Mutating a nanobody against a cupin domain protein

The target is an (S)-ureidoglycine aminohydrolase cupin domain-containing protein from Gammaproteobacteria.

Target sequence: MAQNIDSILNFAKLDTAIERYKLDTEKVLMGDPEQELQNHYSSDCEQFHAGVWQGDIGTWKVSYSEHEYCEILAGASKVTDKNGHSITVKTGDRFVIPAGFEGTWEVLDNCRKVYVIFESNAQ

Starting nanobody, numbered sequentially along the chain: QVQLVESGGGLVQPGGRLRLSCAASGFKSFDQGVQWYRQSPGTERELVAAISSTGSDTDYGDSVKGRFTISRDNAKTTVYLEMNSLKPEDTATYYCSAEKKYRIYWGRGTQVTVSS

Computed backbone of the complex, before any changes:
Amino acid sequence: MAQNIDSILNFAKLDTAIERYKLDTEKVLMGDPEQELQNHYSSDCEQFHAGVWQGDIGTWKVSYSEHEYCEILAGASKVTDKNGHSITVKTGDRFVIPAGFEGTWEVLDNCRKVYVIFESNAQ
Amino acid sequence: QVQLVESGGGLVQPGGRLRLSCAASGFKSFDQGVQWYRQSPGTERELVAAISSTGSDTDYGDSVKGRFTISRDNAKTTVYLEMNSLKPEDTATYYCSAEKKYRIYWGRGTQVTVSS
Repeated sequence: MAQNIDSILNFAKLDTAIERYKLDTEKVLMGDPEQELQNHYSSDCEQFHAGVWQGDIGTWKVSYSEHEYCEILAGASKVTDKNGHSITVKTGDRFVIPAGFEGTWEVLDNCRKVYVIFESNAQ
Repeated sequence: QVQLVESGGGLVQPGGRLRLSCAASGFKSFDQGVQWYRQSPGTERELVAAISSTGSDTDYGDSVKGRFTISRDNAKTTVYLEMNSLKPEDTATYYCSAEKKYRIYWGRGTQVTVSS
């Protein structure tokens, strides 16, 4: 099917439902963080996804099988690797977490981000 | 493709029992928490039970505590809901769900009807 202007998805104009969920309790280290998600786009092959995520204060374990581009829209988080080294990310920061990263994500102040993820089906 | 497929629903008399299965496929590793929800016509979808990725933590909706048991067999990539002491109020379509990074997957549902 051909793509045209009507195929372009402007997140500000979509009516994507907000989905709320809690993380697997075995991954949660601190708090009881609730997540909010609007996944605005998924490619037909399911390798590419883009949307908006928001998380409440808490800390949880992460293991990335996908590459993730992030842009922080509000709040702040701290990302820590398996060696205990950390970065803090805040409003305006743009970064990529590459596939294979393991560590923890801590929300310091209710954090909202745009994400784009890619995960190859070939793995 | 990630898929969740429910089975085991049916018609049962009050006081009866059923075992629902949620068979998962397409996950690289089945290390997701899984939830069972139910919905009757004209009502909002209701959480029935939840189980953590290893099965060590479970939670239940107030209306089913003591009667329903959630369990999992990760070698078979399947989650179960054992339903005992069934009541007409338990009549609903039952759905399983699992979250994989930024997506929530739902099964198509299996009907449970509790009636004389």

All structures and binding effects here are computed by a model, and none is measured.

The first mutant is Ser52Leu + Thr54Phe, and the predicted effect is negative. In the parent, both CDR2 residues hydrogen bond to target Glu26 and pack against it. Leucine and phenylalanine add bulk and have no hydroxyl to offer a carboxylate, which may explain the loss, although the model cannot place the mutant reliably.

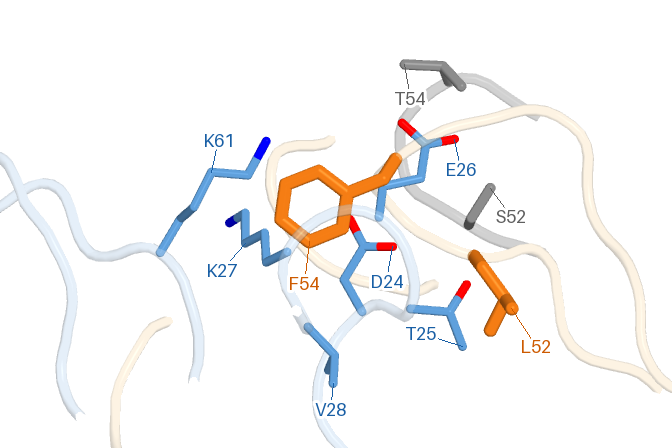
Ser52Leu + Thr54Phe laid onto the parent's pose near target Asp24, Thr25 and Glu26, with old side chains gray, new ones orange and target residues blue. In every panel, a dashed line is a polar contact in that particular model; a bond that most other predictions lack is treated as absent in the text.

Ser56Gly + Tyr102Met is less likely to bind, by the model. Ser56 is another hydrogen-bond partner of target Glu26. Tyr102, in CDR3, sits among target Leu37, Trp53, Tyr115 and Ile117 and hydrogen bonds to Glu68 and Lys113. Methionine could supply some packing but hardly those polar bonds. The mutant's pose is uncertain, so this remains an inference.

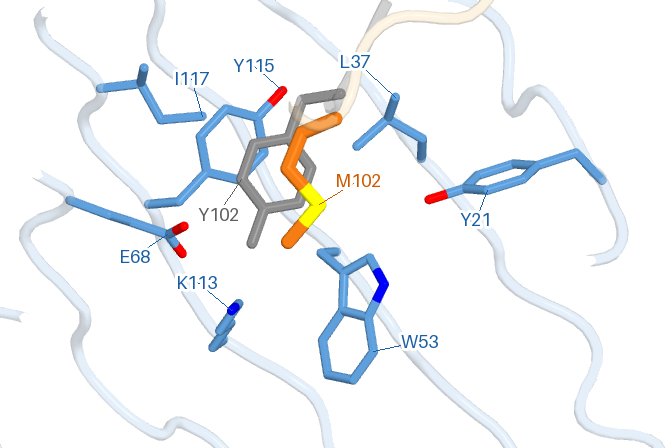
Tyr102Met among target Leu37, Trp53, Glu68, Lys113 and Tyr115.

Gly55Leu + Tyr102Asn is predicted to destabilize the complex strongly, and no dependable pose emerges. Gly55 only grazes target Glu26, but leucine may restrict the CDR2 turn. Asparagine is probably too short and polar to cover the hydrophobic surface that Tyr102 occupies.

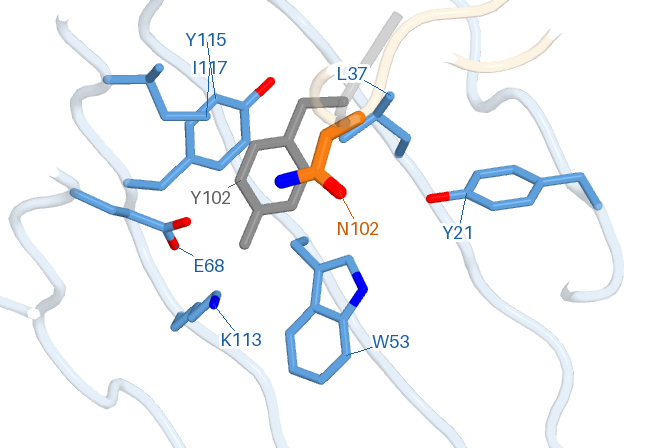
Tyr102Asn with target Leu37, Trp53, Glu68 and Ile117.

Thr54Ser + Lys101Leu is computed to be neutral, so the parent stays. Serine keeps the hydrogen bonds to target Glu26 while giving up threonine's packing. In CDR3, Lys101 loses its hydrogen bond to target Tyr64 and its salt bridges to Glu66 and Glu68, and leucine instead rests against Glu66, Ile117 and Glu119. The new packing may offset the lost polar contacts.

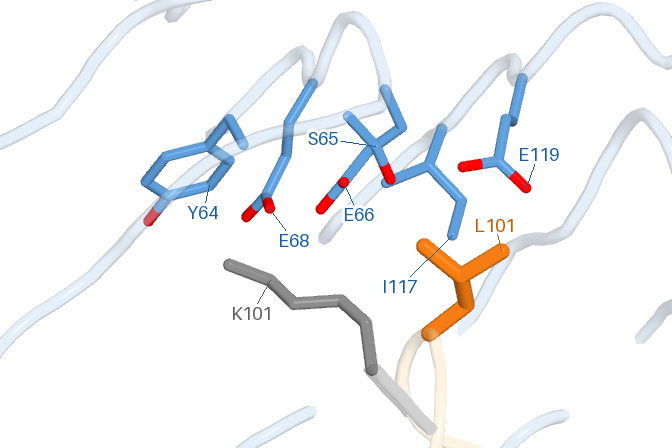
Lys101Leu near target Tyr64, Glu66, Glu68, Ile117 and Glu119.

For Lys101Leu + Tyr102Leu, the predicted effect is strongly negative, and the binding mode is unresolved. Because Lys101Leu is tolerated in the previous mutant, suspicion falls on position 102. Leucine there is hydrophobic but cannot reproduce tyrosine's hydrogen bonds to target Glu68 and Lys113.

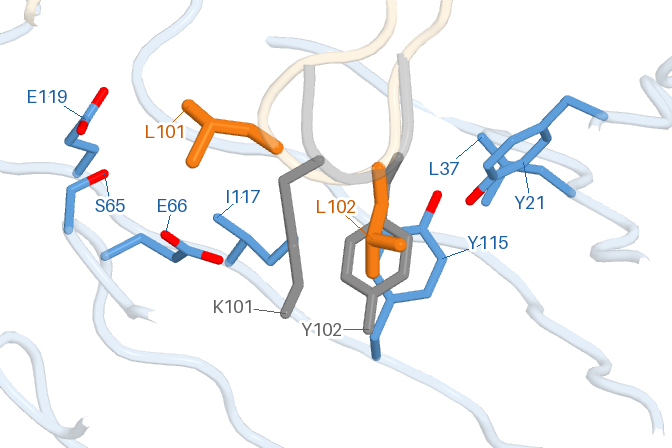
Lys101Leu + Tyr102Leu near target Leu37, Glu66, Tyr115 and Ile117.

Ser52Lys + Arg103Glu is much less likely to bind, by the model, which finds no convincing arrangement. The parent's Arg103, in CDR3, forms a salt bridge with target Glu46 and a hydrogen bond with His49, so glutamate would turn an attraction into a repulsion. Lysine complements target Glu26 in charge but may be too long for the space Ser52 fills.

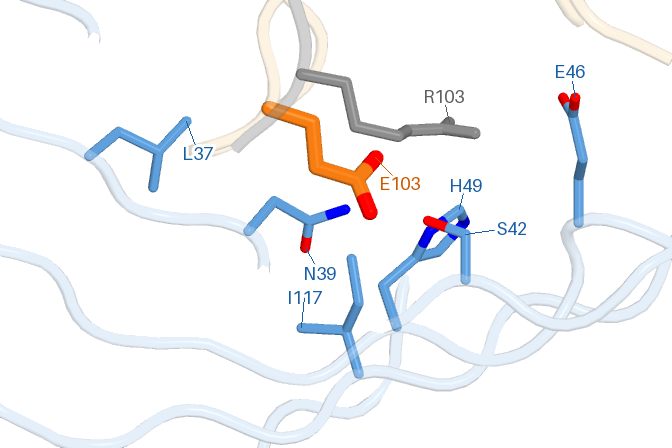
Arg103Glu near target Asn39, Ser42, Glu46 and His49.

Asp57Ala + Tyr102Asp is computed to be highly unfavorable. Alanine removes a CDR2 hydrogen bond to target Thr25, though it also takes a negative charge away from Glu26. Aspartate at 102 would bring a short acidic side chain into the largely hydrophobic pocket that holds target Glu68. That looks costly, but there is no trustworthy pose to confirm it.

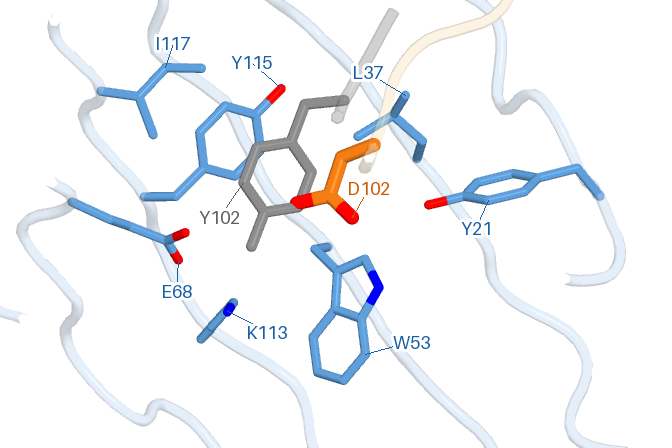
Tyr102Asp laid onto the parent's pose among target Trp53, Glu68, Lys113 and Tyr115.

Lys101Pro + Tyr102Phe is predicted to destabilize the complex. Proline packs against target Val62 and Tyr64 without lysine's salt bridges. Phenylalanine makes neither of tyrosine's hydrogen bonds and shifts from target Leu37, Tyr115 and Ile117 toward Trp60, Tyr64 and Trp105. Binder Glu99 also leaves target Tyr21 and approaches the like-charged Asp24. CDR3 appears to sit differently, and either mutation could be responsible.

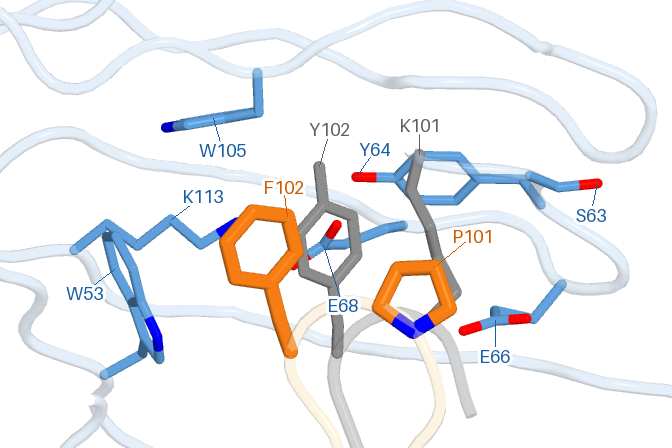
Lys101Pro + Tyr102Phe, with the parent laid onto the new pose, near target Trp53, Tyr64, Glu68 and Trp105.

With Ser53Arg + Ile104Lys, the predicted effect is negative and the pose is in doubt. Ser53, in CDR2, hydrogen bonds to target Asp24, while Ile104, in CDR3, packs against target Glu19 and Tyr21. Both new positive charges would have an acidic neighbor, but that may not compensate for replacing compact side chains with long, flexible ones.

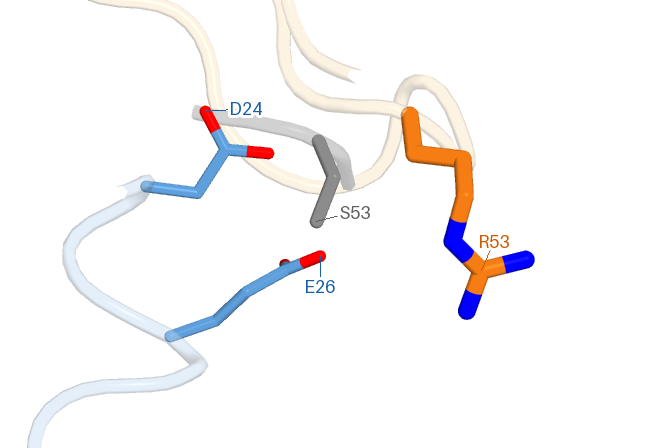
Ser53Arg beside target Asp24 and Glu26.

Lys100Arg + Arg103Glu is predicted to destabilize the complex severely, with no reliable placement. Arginine should be able to keep the salt bridge from CDR3 Lys100 to target Glu119. The likelier problem is again glutamate at 103, facing target Glu46.

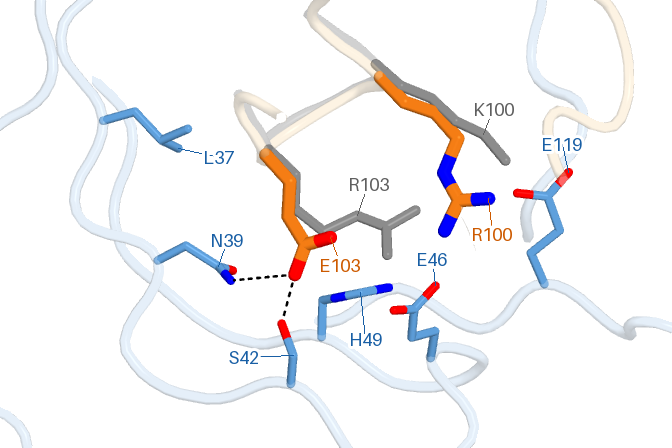
Lys100Arg + Arg103Glu with target Glu46, His49 and Glu119.

Asp57Tyr + Arg103Thr is computed to be very unfavorable. Tyrosine puts a large ring where aspartate bonds to target Thr25. Threonine gives up the salt bridge to target Glu46 and may be too small to pack well against His49. The model does not settle on a pose, and the two effects cannot be separated.

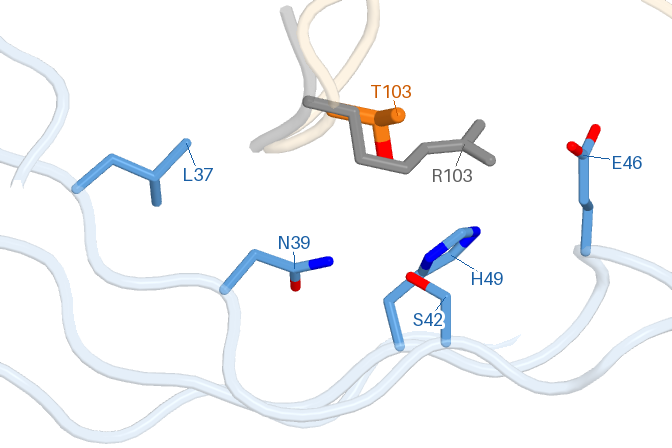
Arg103Thr near target Asn39, Glu46 and His49.

Ser52Ile + Glu99Arg is less likely to bind, by the model. In CDR3, Arg99 keeps the packing on target Tyr21 and adds a salt bridge to Glu19. Ile52, however, touches target Glu26 without hydrogen bonding, and binder Ser53 and Ser56 lose their bonds to target Asp24 and Glu26, respectively. A bulkier residue at 52 seems to unsettle the surrounding CDR2 network.

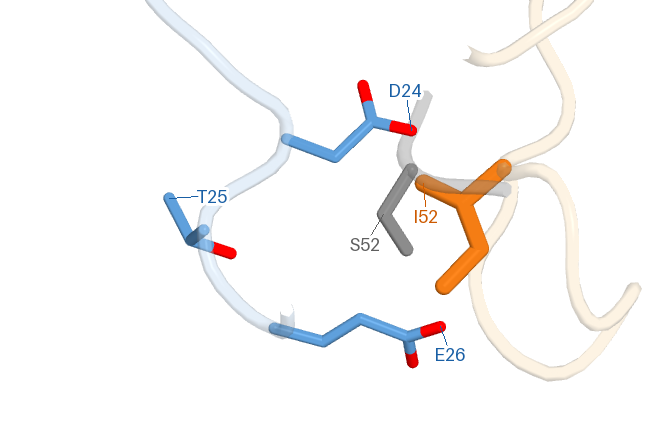
Ser52Ile beside target Asp24, Thr25 and Glu26.

The predicted effect of Ser53Gly + Tyr102Phe is negative. Each mutation removes a hydroxyl, one from beside target Asp24 and the other from beside Glu68 and Lys113. The mutant's geometry is uncertain, but the result suggests that keeping the aromatic ring does not make up for these losses.

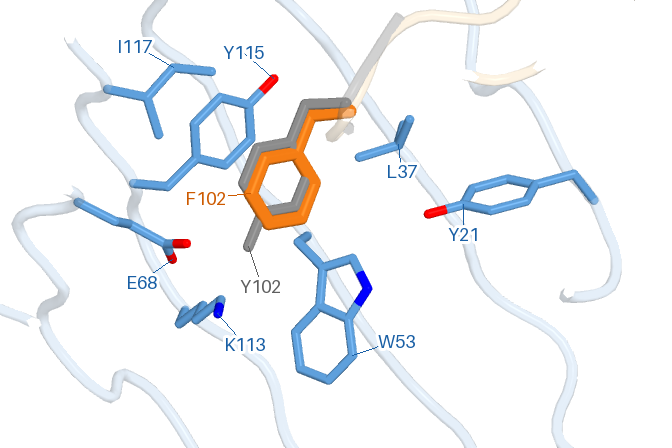
Tyr102Phe among target Trp53, Glu68, Lys113 and Tyr115.

Gly33Ala + Arg103Ile is predicted to stabilize the complex, and it becomes the parent. In CDR1, alanine's methyl group packs against target Asp24, which glycine hardly reaches. Ile103 gives up the salt bridge to target Glu46 but packs against Asn39 and His49. Binder Ile104 also gains contact with target Leu37, and Glu99 hydrogen bonds to target Tyr21. Closer packing is a plausible cause, though neither mutation can be credited alone.

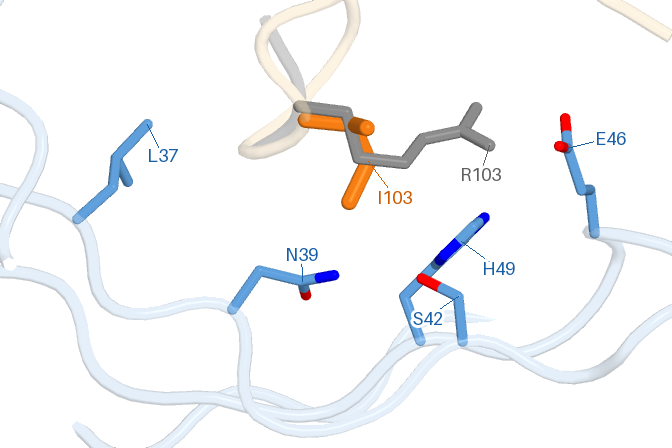
Arg103Ile near target Leu37, Asn39, Glu46 and His49.

Glu99Tyr + Lys100Arg is computed to be favorable and is carried forward as the new parent. Tyr99 loses glutamate's hydrogen bond to target Tyr21 but packs against both Tyr21 and Leu37, removing a negative charge from an acidic neighborhood. Arg100 keeps the salt bridge to target Glu119 and adds a hydrogen bond to Ser65. Together these apparently outweigh the changes at binder Lys101, which loses some packing and its salt bridge to target Glu68 while gaining a bond to the Ser63 backbone.

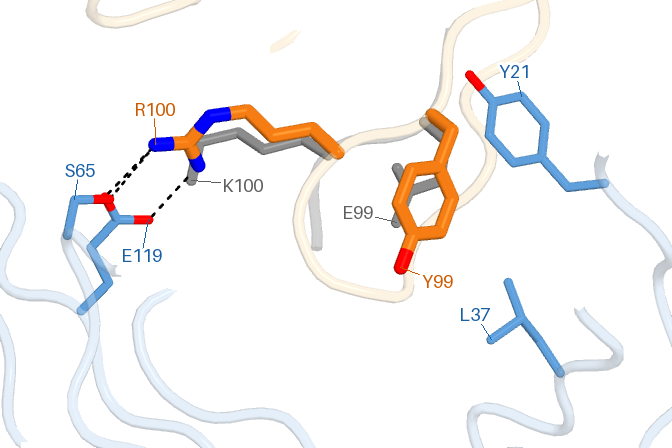
Glu99Tyr + Lys100Arg with target Tyr21, Leu37, Ser65 and Glu119.

Ala33Arg + Tyr102Lys leaves predicted binding essentially unchanged and is not kept. Arg33 packs against target Asp24 as alanine does. Lys102 lays its long aliphatic chain against target Leu37, Trp53, Tyr115 and Ile117 and forms a salt bridge with Glu68, although it lies near the like-charged Lys113. In this background, the pocket seems to accept a nonaromatic residue that offers both packing and a partner for Glu68.

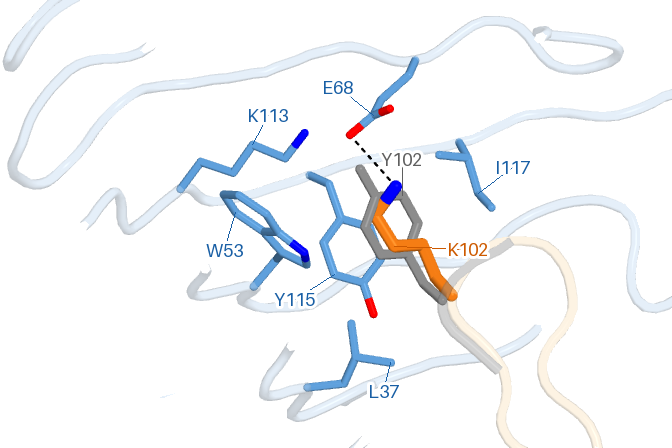
Tyr102Lys among target Leu37, Trp53, Glu68, Lys113 and Tyr115.

Ser56Ala + Ile103Arg is about as likely to bind as the parent, by the model, and the parent is retained. Alanine drops the hydrogen bond to target Glu26. The restored Arg103 packs against target Asn39 and His49 and hydrogen bonds to Ser42, without recovering the Glu46 salt bridge. Position 103 appears to suit either residue, unless the two mutations offset each other.

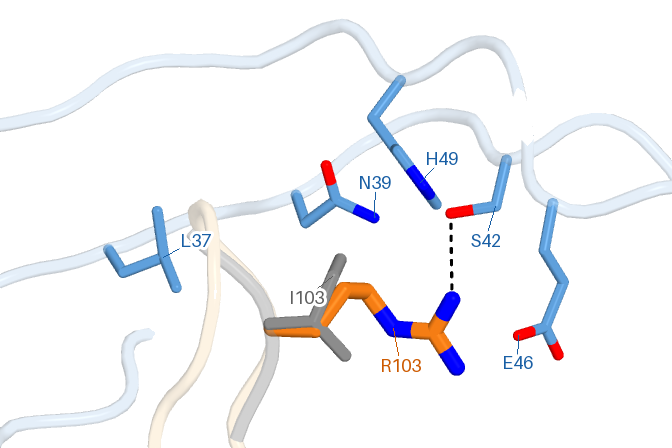
Ile103Arg near target Asn39, Ser42, Glu46 and His49.

The best design overall carries Gly33Ala + Glu99Tyr + Lys100Arg + Arg103Ile. The model is confident in its interface and finds it far more likely to bind than the starting nanobody.

Final sequence: QVQLVESGGGLVQPGGRLRLSCAASGFKSFDQAVQWYRQSPGTERELVAAISSTGSDTDYGDSVKGRFTISRDNAKTTVYLEMNSLKPEDTATYYCSAYRKYIIYWGRGTQVTVSS

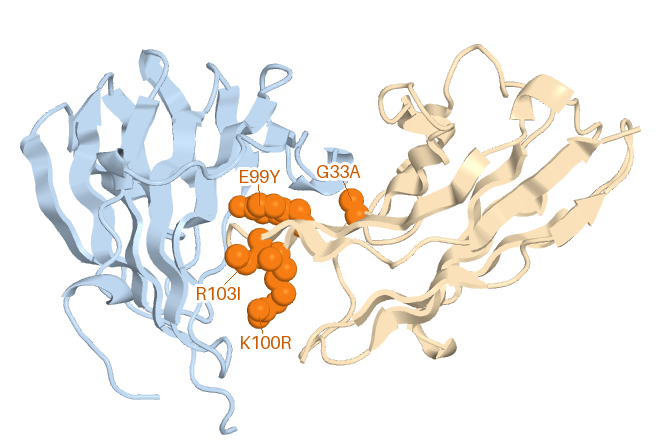
The whole final complex, with the target pale blue, the nanobody pale orange and side chains that differ from the start as orange spheres.

The predictions favor a CDR3 anchored at position 102, by a side chain that both covers target Leu37, Trp53, Tyr115 and Ile117 and bonds to Glu68. Tyrosine does this, and lysine is tolerated in one pairing, whereas every mutant with Met, Asn, Leu, Asp or Phe there is predicted to be worse. Around this anchor, the model favors Tyr99 and Ile104 against the target's Tyr21, Leu37 and Glu19 patch, and isoleucine or arginine at 103 against target Asn39 and His49. Positive charges at 28, 100 and 101 complement target Glu119 and Glu66, though leucine is also tolerated at 101.

At target Asp24 to Glu26, the predictions favor small hydroxyl-bearing side chains at binder positions 52 to 54, with Ser56 more dispensable and Ala33 packing nearby. They argue against bulk in CDR2 and against acidic residues at 102 or 103. Since every mutant carries paired changes, these preferences for single positions remain inferences.